# Fitting a nanobody to ribosomal protein uL29

A lone arginine stands among the acidic and hydrophobic side chains of a mostly helical site on our target, large ribosomal subunit protein uL29 from Lactococcus lactis subsp. cremoris.

Target sequence: MKLSETKSLLKDLRALSVEELTTREAELKKELFDLRFQAAAGRLENTAKLDEVKKTIARVKTVQAELNK

Starting binder, a 125-residue nanobody: QVQLQESGGGLVQAGGSLRLSCAASGRTFALTPMGWYRQAPGKEREFVATITYFGTTDYADSVKGRFTISRDNAKNTVYLQMNSLKPEDTAVYYCAAIRTAVEDIRGLRDEPAYWGQGTQVTVSS

A model of the two together, with the target as the first chain:
């Protein structure tokens, strides 16, 4: 993901409530679990997606920490 | 405010193709799964396809292999490519944003929170 796209995503995430961020985190964790399962079964064609989901979870957690101060 | 605007519906012969588009606005769609649903006259609205923000898809069995959902996150747009159309595909097609509640770990996770106005697809034999 390009730096400009990451900045735009962070701006959008900062506009969400803590509850909304928790919802997004839960969906990302569900998708990560599915991608890991596909990778273990040898069915994942795009491993870059797995990395992007991991990074995006970290970004959501960072924004959550900012809001919980 | 969330707004969903569908386009691309119309009349097509059986065996033909159509591509539906759905433009989404509003920051609440960040990372949000999107979907297509349809309602034929006299029937309940039914699931057609979903796509996650990162492109993981799911399809109703009745459309699998014929329909393809995709999204362009930079444009906040979701597409439904419908090939090999049949008269039974005739319906109003709705774009939807799917919103998962934290306290609900079952079916409401897949329940659409926002709907578009719908676009008519008519497939003649």
């Amino acid at each position: 993901m390009k730096l400009s796209e990451t900045k735009s995503l962070l701006k959008d995430l900062r506009a969400l409530s803590v509850e909304e961020l928790t919802t997004r985190e839960a969906e990302l964790k569900k998708e990560l679990f599915d991608l890991r399962f596909q990778a273990a079964a040898g069915r994942l064609e795009n491993t870059a997606k797995l990395d992007e989901v991991k990074k995006t979870i970290a970004r959501v957690k960072t924004v959550q920490a900012e809001l919980n101060k | 405010q969330v707004q969903l605007q569908e386009s691309g519906g119309g009349l097509v012969q059986a065996g033909g193709s159509l591509r539906l588009s759905c433009a989404a606005s509003g920051r609440t769609f960040a990372l949000t799964p999107m979907g297509w649903y349809r309602q034929a006259p006299g029937k309940e609205r039914e699931f057609v396809a979903t796509i996650t923000y990162f492109g993981t898809t799911d399809y109703a069995d009745s459309v699998k292999g014929r329909f393809t959902i995709s999204r362009d996150n930079a444009k906040n747009t979701v597409y439904l490519q419908m090939n090999s159309l049949k008269p039974e595909d005739t319906a109003v097609y709705y774009c939807a944003a799917i919103r998962t509640a934290v306290e609900d770990i079952r079916g409401l996770r897949d329940e659409p929170a926002y709907w578009g106005q719908g676009t008519q697809v008519t497939v003649s034999s």

All structures and changes in binding here come from computation, not measurement. Residues are numbered sequentially along each chain, not by an antibody scheme. Each mutant is built on and compared with the reference, the best design so far.

## A30I + E103T

Would swapping the starting design for A30I + E103T improve predicted binding?

Result: Yes, a slight improvement is predicted, and this mutant becomes the reference.

The starting design has no reliable pose for comparison. Now Ile30, in the binder's CDR1 loop, rests against target Asp12 and Leu16, and its backbone hydrogen-bonds to target Arg24. Binder Thr103, in CDR3, makes no lasting contact. The added packing may help, but neither substitution is tested alone.

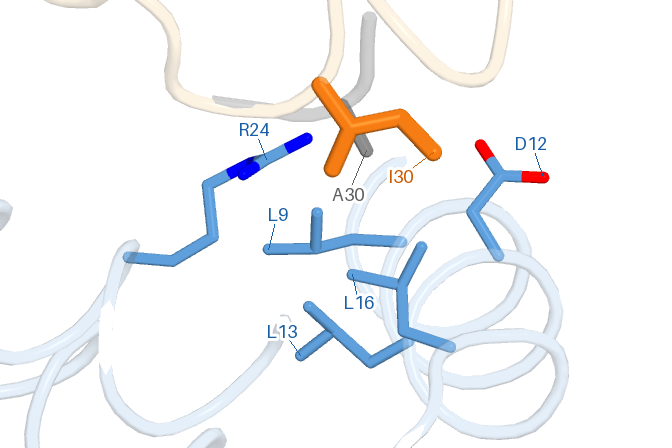
A30I near target Asp12, Leu16 and Arg24, with the old side chain gray, the new one orange and target residues blue. Here and below, any dashes link polar atoms that lie close in one sampled model; a bond that most other predictions lack is treated as absent in the text.

## L31I + T52R

Does L31I + T52R make the binder stick better?

Result: Yes, predicted binding improves greatly, and both substitutions are carried forward.

In CDR1, Ile31 keeps leucine's contacts with target Arg24 and Thr56 and trades Leu9 for Leu28. In CDR2, Arg52 gives up threonine's hydrogen bond to target Glu31 but lies along Glu27, Lys30 and Glu31, forming a salt bridge with Glu27. The backbones of binder Tyr53, Phe54 and Gly55 gain hydrogen bonds to target Glu31. These gains plausibly outweigh the like charge of target Lys30 nearby.

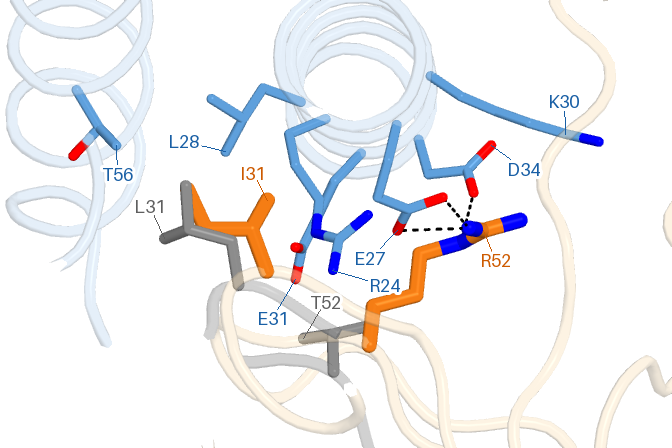
L31I + T52R with target Arg24, Glu27, Leu28, Lys30 and Glu31.

## I30W

What's the likely effect of I30W?

Result: A large loss in binding is expected, so the reference stands.

Binder Trp30 touches target Leu9, Asp12 and Leu13 and hydrogen-bonds to Asp12, but loses isoleucine's contact with Leu16 and its backbone bond to Arg24. Farther off, binder Arg52 loses its salt bridge to target Glu27. The bulky ring appears to shift the interface.

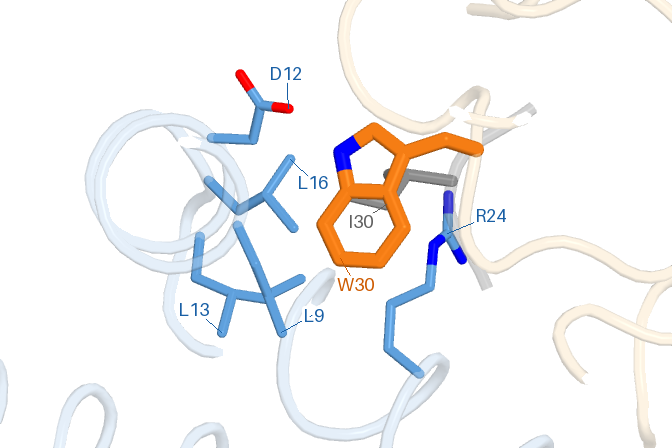
I30W among target Leu9, Asp12, Leu13, Leu16 and Arg24.

## I30K + I31H

Would I30K + I31H be an improvement on the reference?

Result: No, a large predicted setback, and neither substitution is kept.

The two binder isoleucines cover target Asp12, Leu16, Arg24, Leu28 and Thr56. The mutant cannot be placed with confidence, so it has no contacts to interpret. Charged or polar side chains may suit this leucine-rich patch poorly.

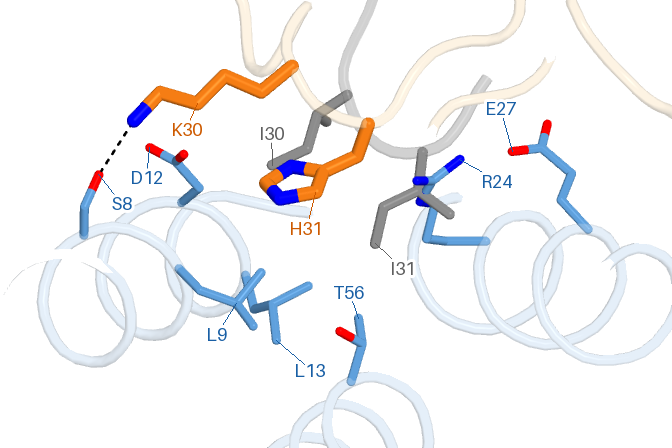
I30K + I31H with target Leu9, Asp12, Arg24 and Glu27.

## P33R

Does P33R tighten the binder's hold on the target?

Result: Yes, it improves predicted binding, and Arg33 joins the reference.

Pro33, in the binder's CDR1, packs against target Glu27, whereas arginine only grazes it. The contacts do not explain the gain. A positive charge near an acidic surface, or a backbone freed from proline's ring, might contribute.

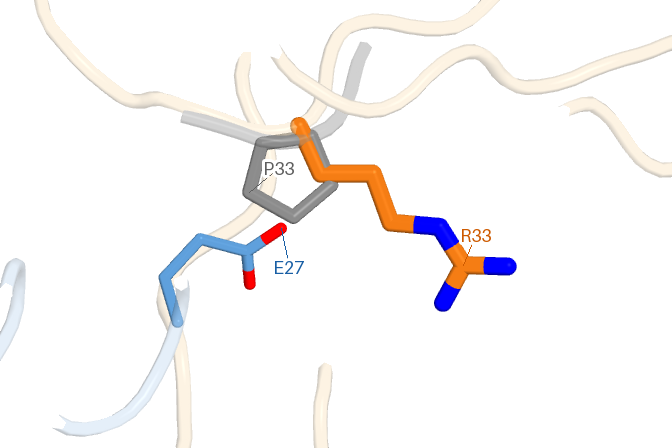
P33R beside target Glu27.

## I31L

What is I31L likely to do?

Result: No real change in binding is predicted, and Ile31 stays.

Both side chains touch target Leu9, Arg24 and Leu28, with leucine reaching target Thr56 in place of Glu27. The two isomers seem to fill this space equally well, which suggests that T52R supplies most of the earlier gain from L31I + T52R.

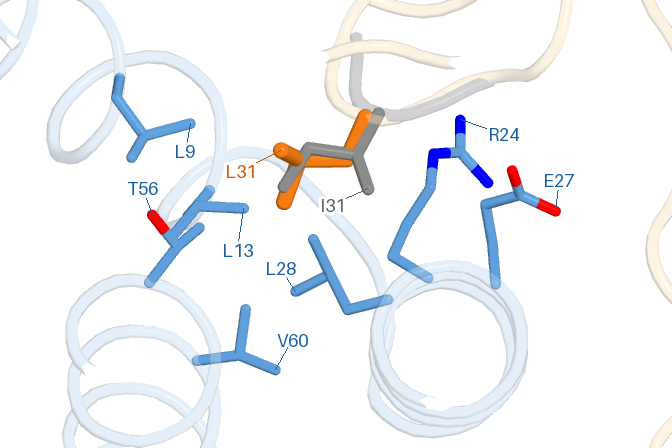
I31L with target Leu9, Arg24, Glu27, Leu28 and Thr56.

## I31W + T56Y

Would replacing the reference with I31W + T56Y give a better binder?

Result: No, the prediction is a large setback, and the reference is unchanged.

Binder Trp31 leaves target Leu9 and Leu28, lying against Thr23, Arg24 and Glu27. In CDR2, Tyr56 reaches target Asp34, Leu35 and Gln38 but gives up threonine's backbone and side-chain hydrogen bonds to Glu31. Either aromatic ring could be too large for its place.

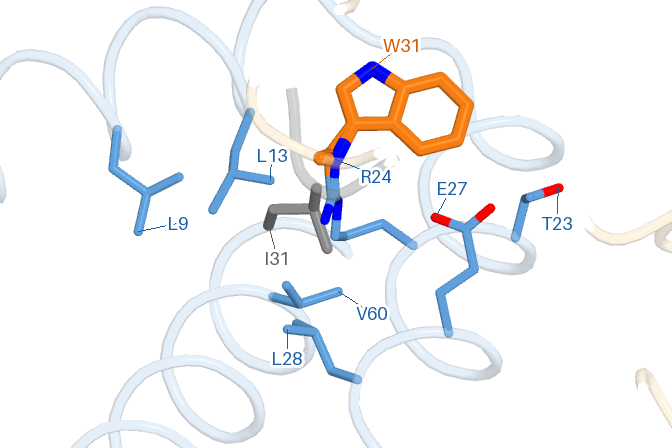
I31W with target Leu9, Thr23, Arg24, Glu27 and Leu28.

## I30S

Does I30S help the binder stick?

Result: No, predicted binding stays roughly where it was, and Ile30 is retained.

Binder Ser30 loses isoleucine's packing against target Leu9, Asp12 and Leu16 but preserves the backbone bond to Arg24. Both it and binder Thr28 gain hydrogen bonds to target Asp12. These polar contacts apparently make up for the lost packing.

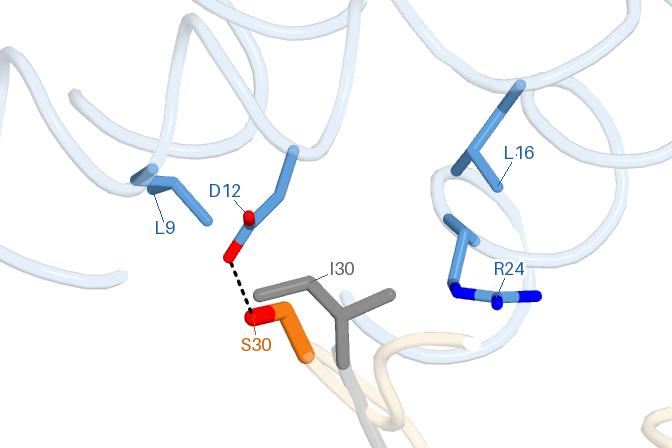
I30S near target Leu9, Asp12, Leu16 and Arg24.

## R52G

What effect should we expect from R52G?

Result: A predicted loss in binding, so Arg52 stays.

In the reference, binder Arg52 forms salt bridges with target Glu27 and Asp34 and leans on Glu31. Glycine, with no side chain, only brushes Glu27 and Glu31. This single substitution supports the idea that arginine's reach and charge matter, although CDR1 contacts shift too.

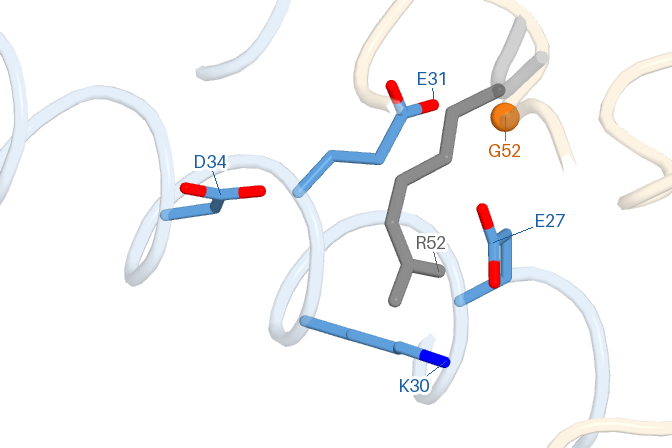
R52G with target Glu27, Lys30, Glu31 and Asp34.

## R33P + R52T

Would trading the reference for R33P + R52T improve binding?

Result: No, a large setback is predicted, and both arginines are kept.

Both positions return to their starting residues. Binder Pro33 packs against target Glu27 again, while Thr52 offers a hydrogen bond to target Glu31 in place of the salt bridges to Glu27 and Asp34. The loss fits the single substitutions, which favor arginine at each position.

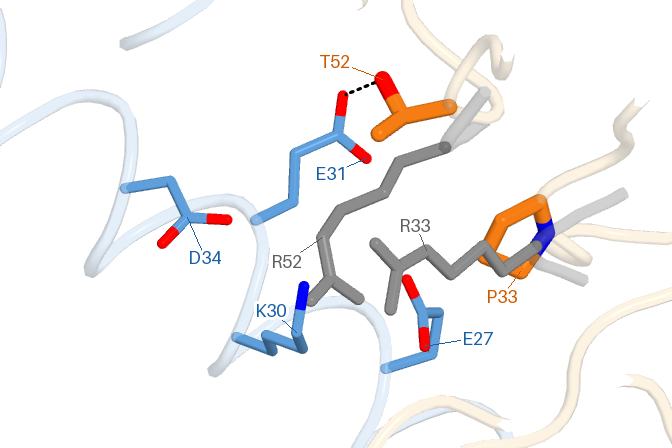
R33P + R52T near target Glu27, Lys30, Glu31 and Asp34.

## I30Q + T56K

Does the binder hold on better with I30Q + T56K?

Result: No, predicted binding is far worse, and the mutant is set aside.

In the reference, binder Ile30 sits against target Leu9, Asp12 and Leu16, and binder Thr56 hydrogen-bonds to target Glu31. No dependable pose emerges for the mutant. Longer side chains may disturb either spot, but their effects cannot be separated.

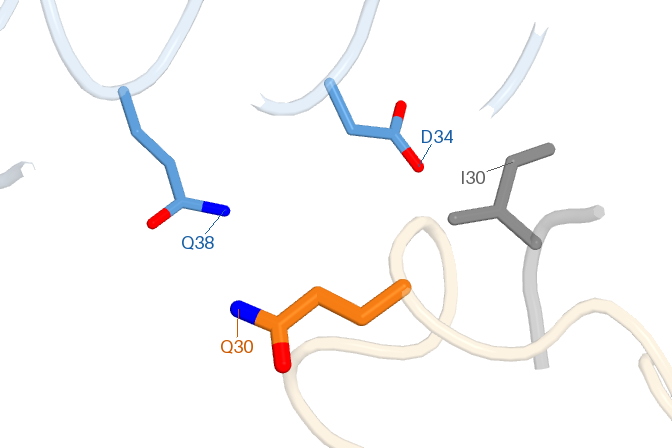
I30Q near target Asp34 and Gln38, with the old binder laid onto the new pose.

## I31V + T32S

What's the likely effect of I31V + T32S?

Result: The mutant is predicted to bind more weakly, so the reference remains.

Each of these CDR1 side chains loses a carbon. Of isoleucine's partners, target Leu9, Arg24, Glu27 and Leu28, valine keeps only Leu28. Binder Ser32 hydrogen-bonds to target Arg24 as threonine does. Thinner packing at position 31 is a plausible cause, though neither substitution is isolated.

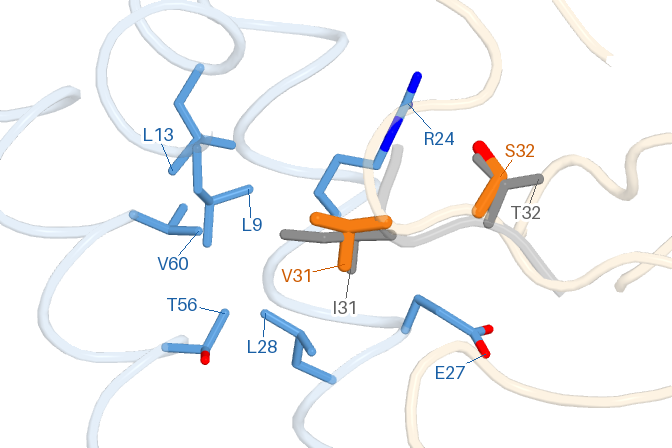
I31V + T32S with target Leu9, Arg24, Glu27 and Leu28.

## T32D + G55K

Would switching to T32D + G55K improve on the reference?

Result: No, a large computed setback, and neither substitution is carried forward.

In the reference, binder Thr32 hydrogen-bonds to target Arg24, and the backbone of binder Gly55 to target Glu31. The mutant's placement is too uncertain to read. Although each new charge looks complementary to its partner, aspartate is costly to bury, and lysine may not allow the loop shape that glycine does.

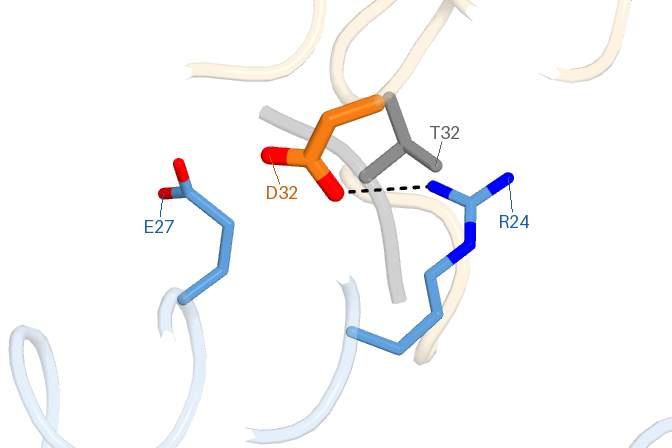
T32D beside target Arg24 and Glu27.

## R52T + T56S

Does R52T + T56S make the binder stick better?

Result: No, it makes predicted binding worse, and the reference holds.

Binder Thr52 hydrogen-bonds to target Glu31 but cannot replace arginine's salt bridges. Binder Ser56 loses threonine's bonds to that glutamate, and the backbones of Tyr53 and Gly55 lose theirs too. Binder Arg33 gains a salt bridge with target Glu27, which may cushion the loss.

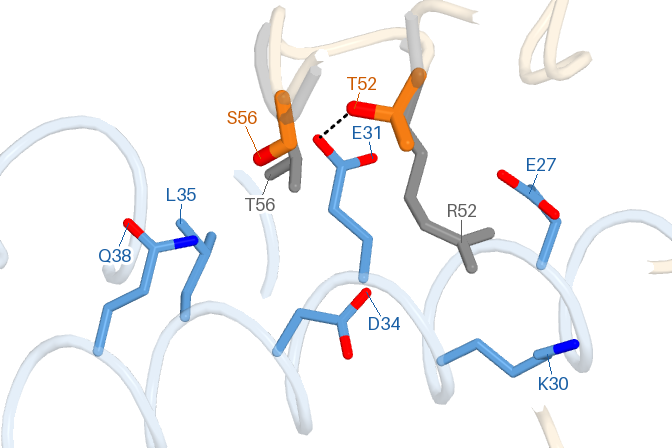
R52T + T56S with target Glu27, Glu31, Asp34, Leu35 and Gln38.

## T32N

What is T32N likely to do to binding?

Result: No real change is expected, and Thr32 stays.

Binder Asn32 keeps the hydrogen bond to target Arg24 and also packs against it. Elsewhere, binder Asp104 gains a backbone bond to target Lys30, while binder Thr56 stops packing against target Glu31. Another neutral hydrogen-bonding side chain seems to serve equally well.

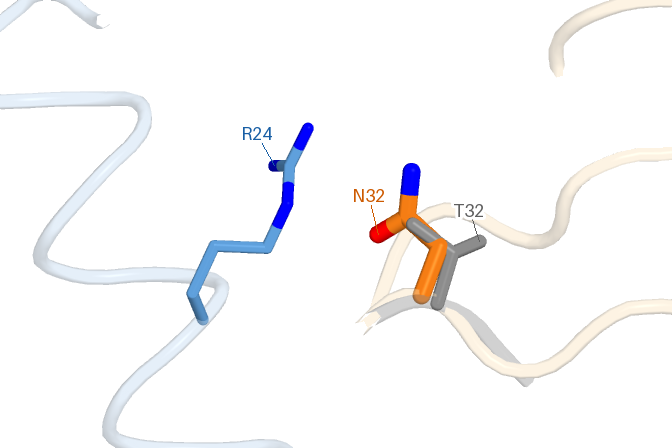
T32N beside target Arg24.

## What the target wants from a binder

The best design overall carries A30I + L31I + P33R + T52R + E103T. It has a confidently modelled interface and is predicted to bind far better than the start.

Final sequence: QVQLQESGGGLVQAGGSLRLSCAASGRTFIITRMGWYRQAPGKEREFVATIRYFGTTDYADSVKGRFTISRDNAKNTVYLQMNSLKPEDTAVYYCAAIRTAVTDIRGLRDEPAYWGQGTQVTVSS

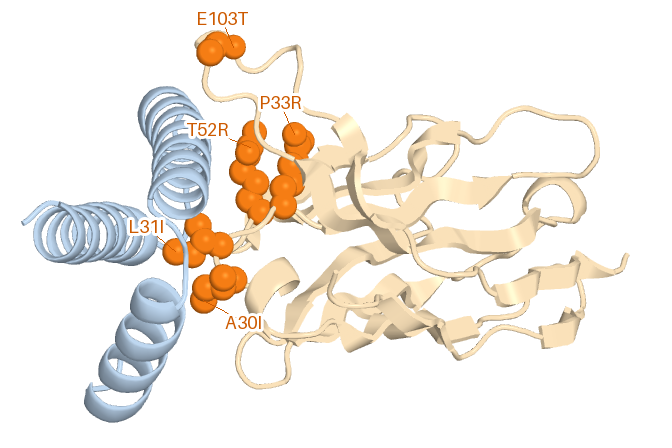
The final complex, with the target pale blue, the binder pale orange and side chains that differ from the start as orange spheres.

Around target Arg24 and the neighboring leucines, the predictions favor a closely fitting CDR1. Binder position 30 accepts isoleucine or serine, both of which preserve the backbone bond to target Arg24. Position 31 does best with isoleucine or leucine, and position 32 with a neutral hydrogen-bonding residue such as threonine or asparagine.

Along the acidic stretch of target Glu27, Glu31 and Asp34, they favor arginine at binder position 52 for its salt bridges, and at 33 for less clear reasons. Binder residues 53 to 56 hold target Glu31 through backbone hydrogen bonds, which argues for keeping Gly55 and Thr56, although both are changed only alongside other positions. Binder Arg27, Phe54 and the CDR3 residues Thr100, Ala101, Val102 and Asp110 also make contacts, but their side-chain preferences are untested.

The predictions disfavor tryptophan at binder position 30 and the loss of Arg52. With less certainty, the paired substitutions warn against aromatic or undersized residues at 31 and 56, and against new charges at 30, 32, 55 and 56. Overall, they favor medium-sized aliphatic side chains against the leucines, a long positive side chain across the acidic helix, and an undisturbed CDR2 backbone around target Glu31.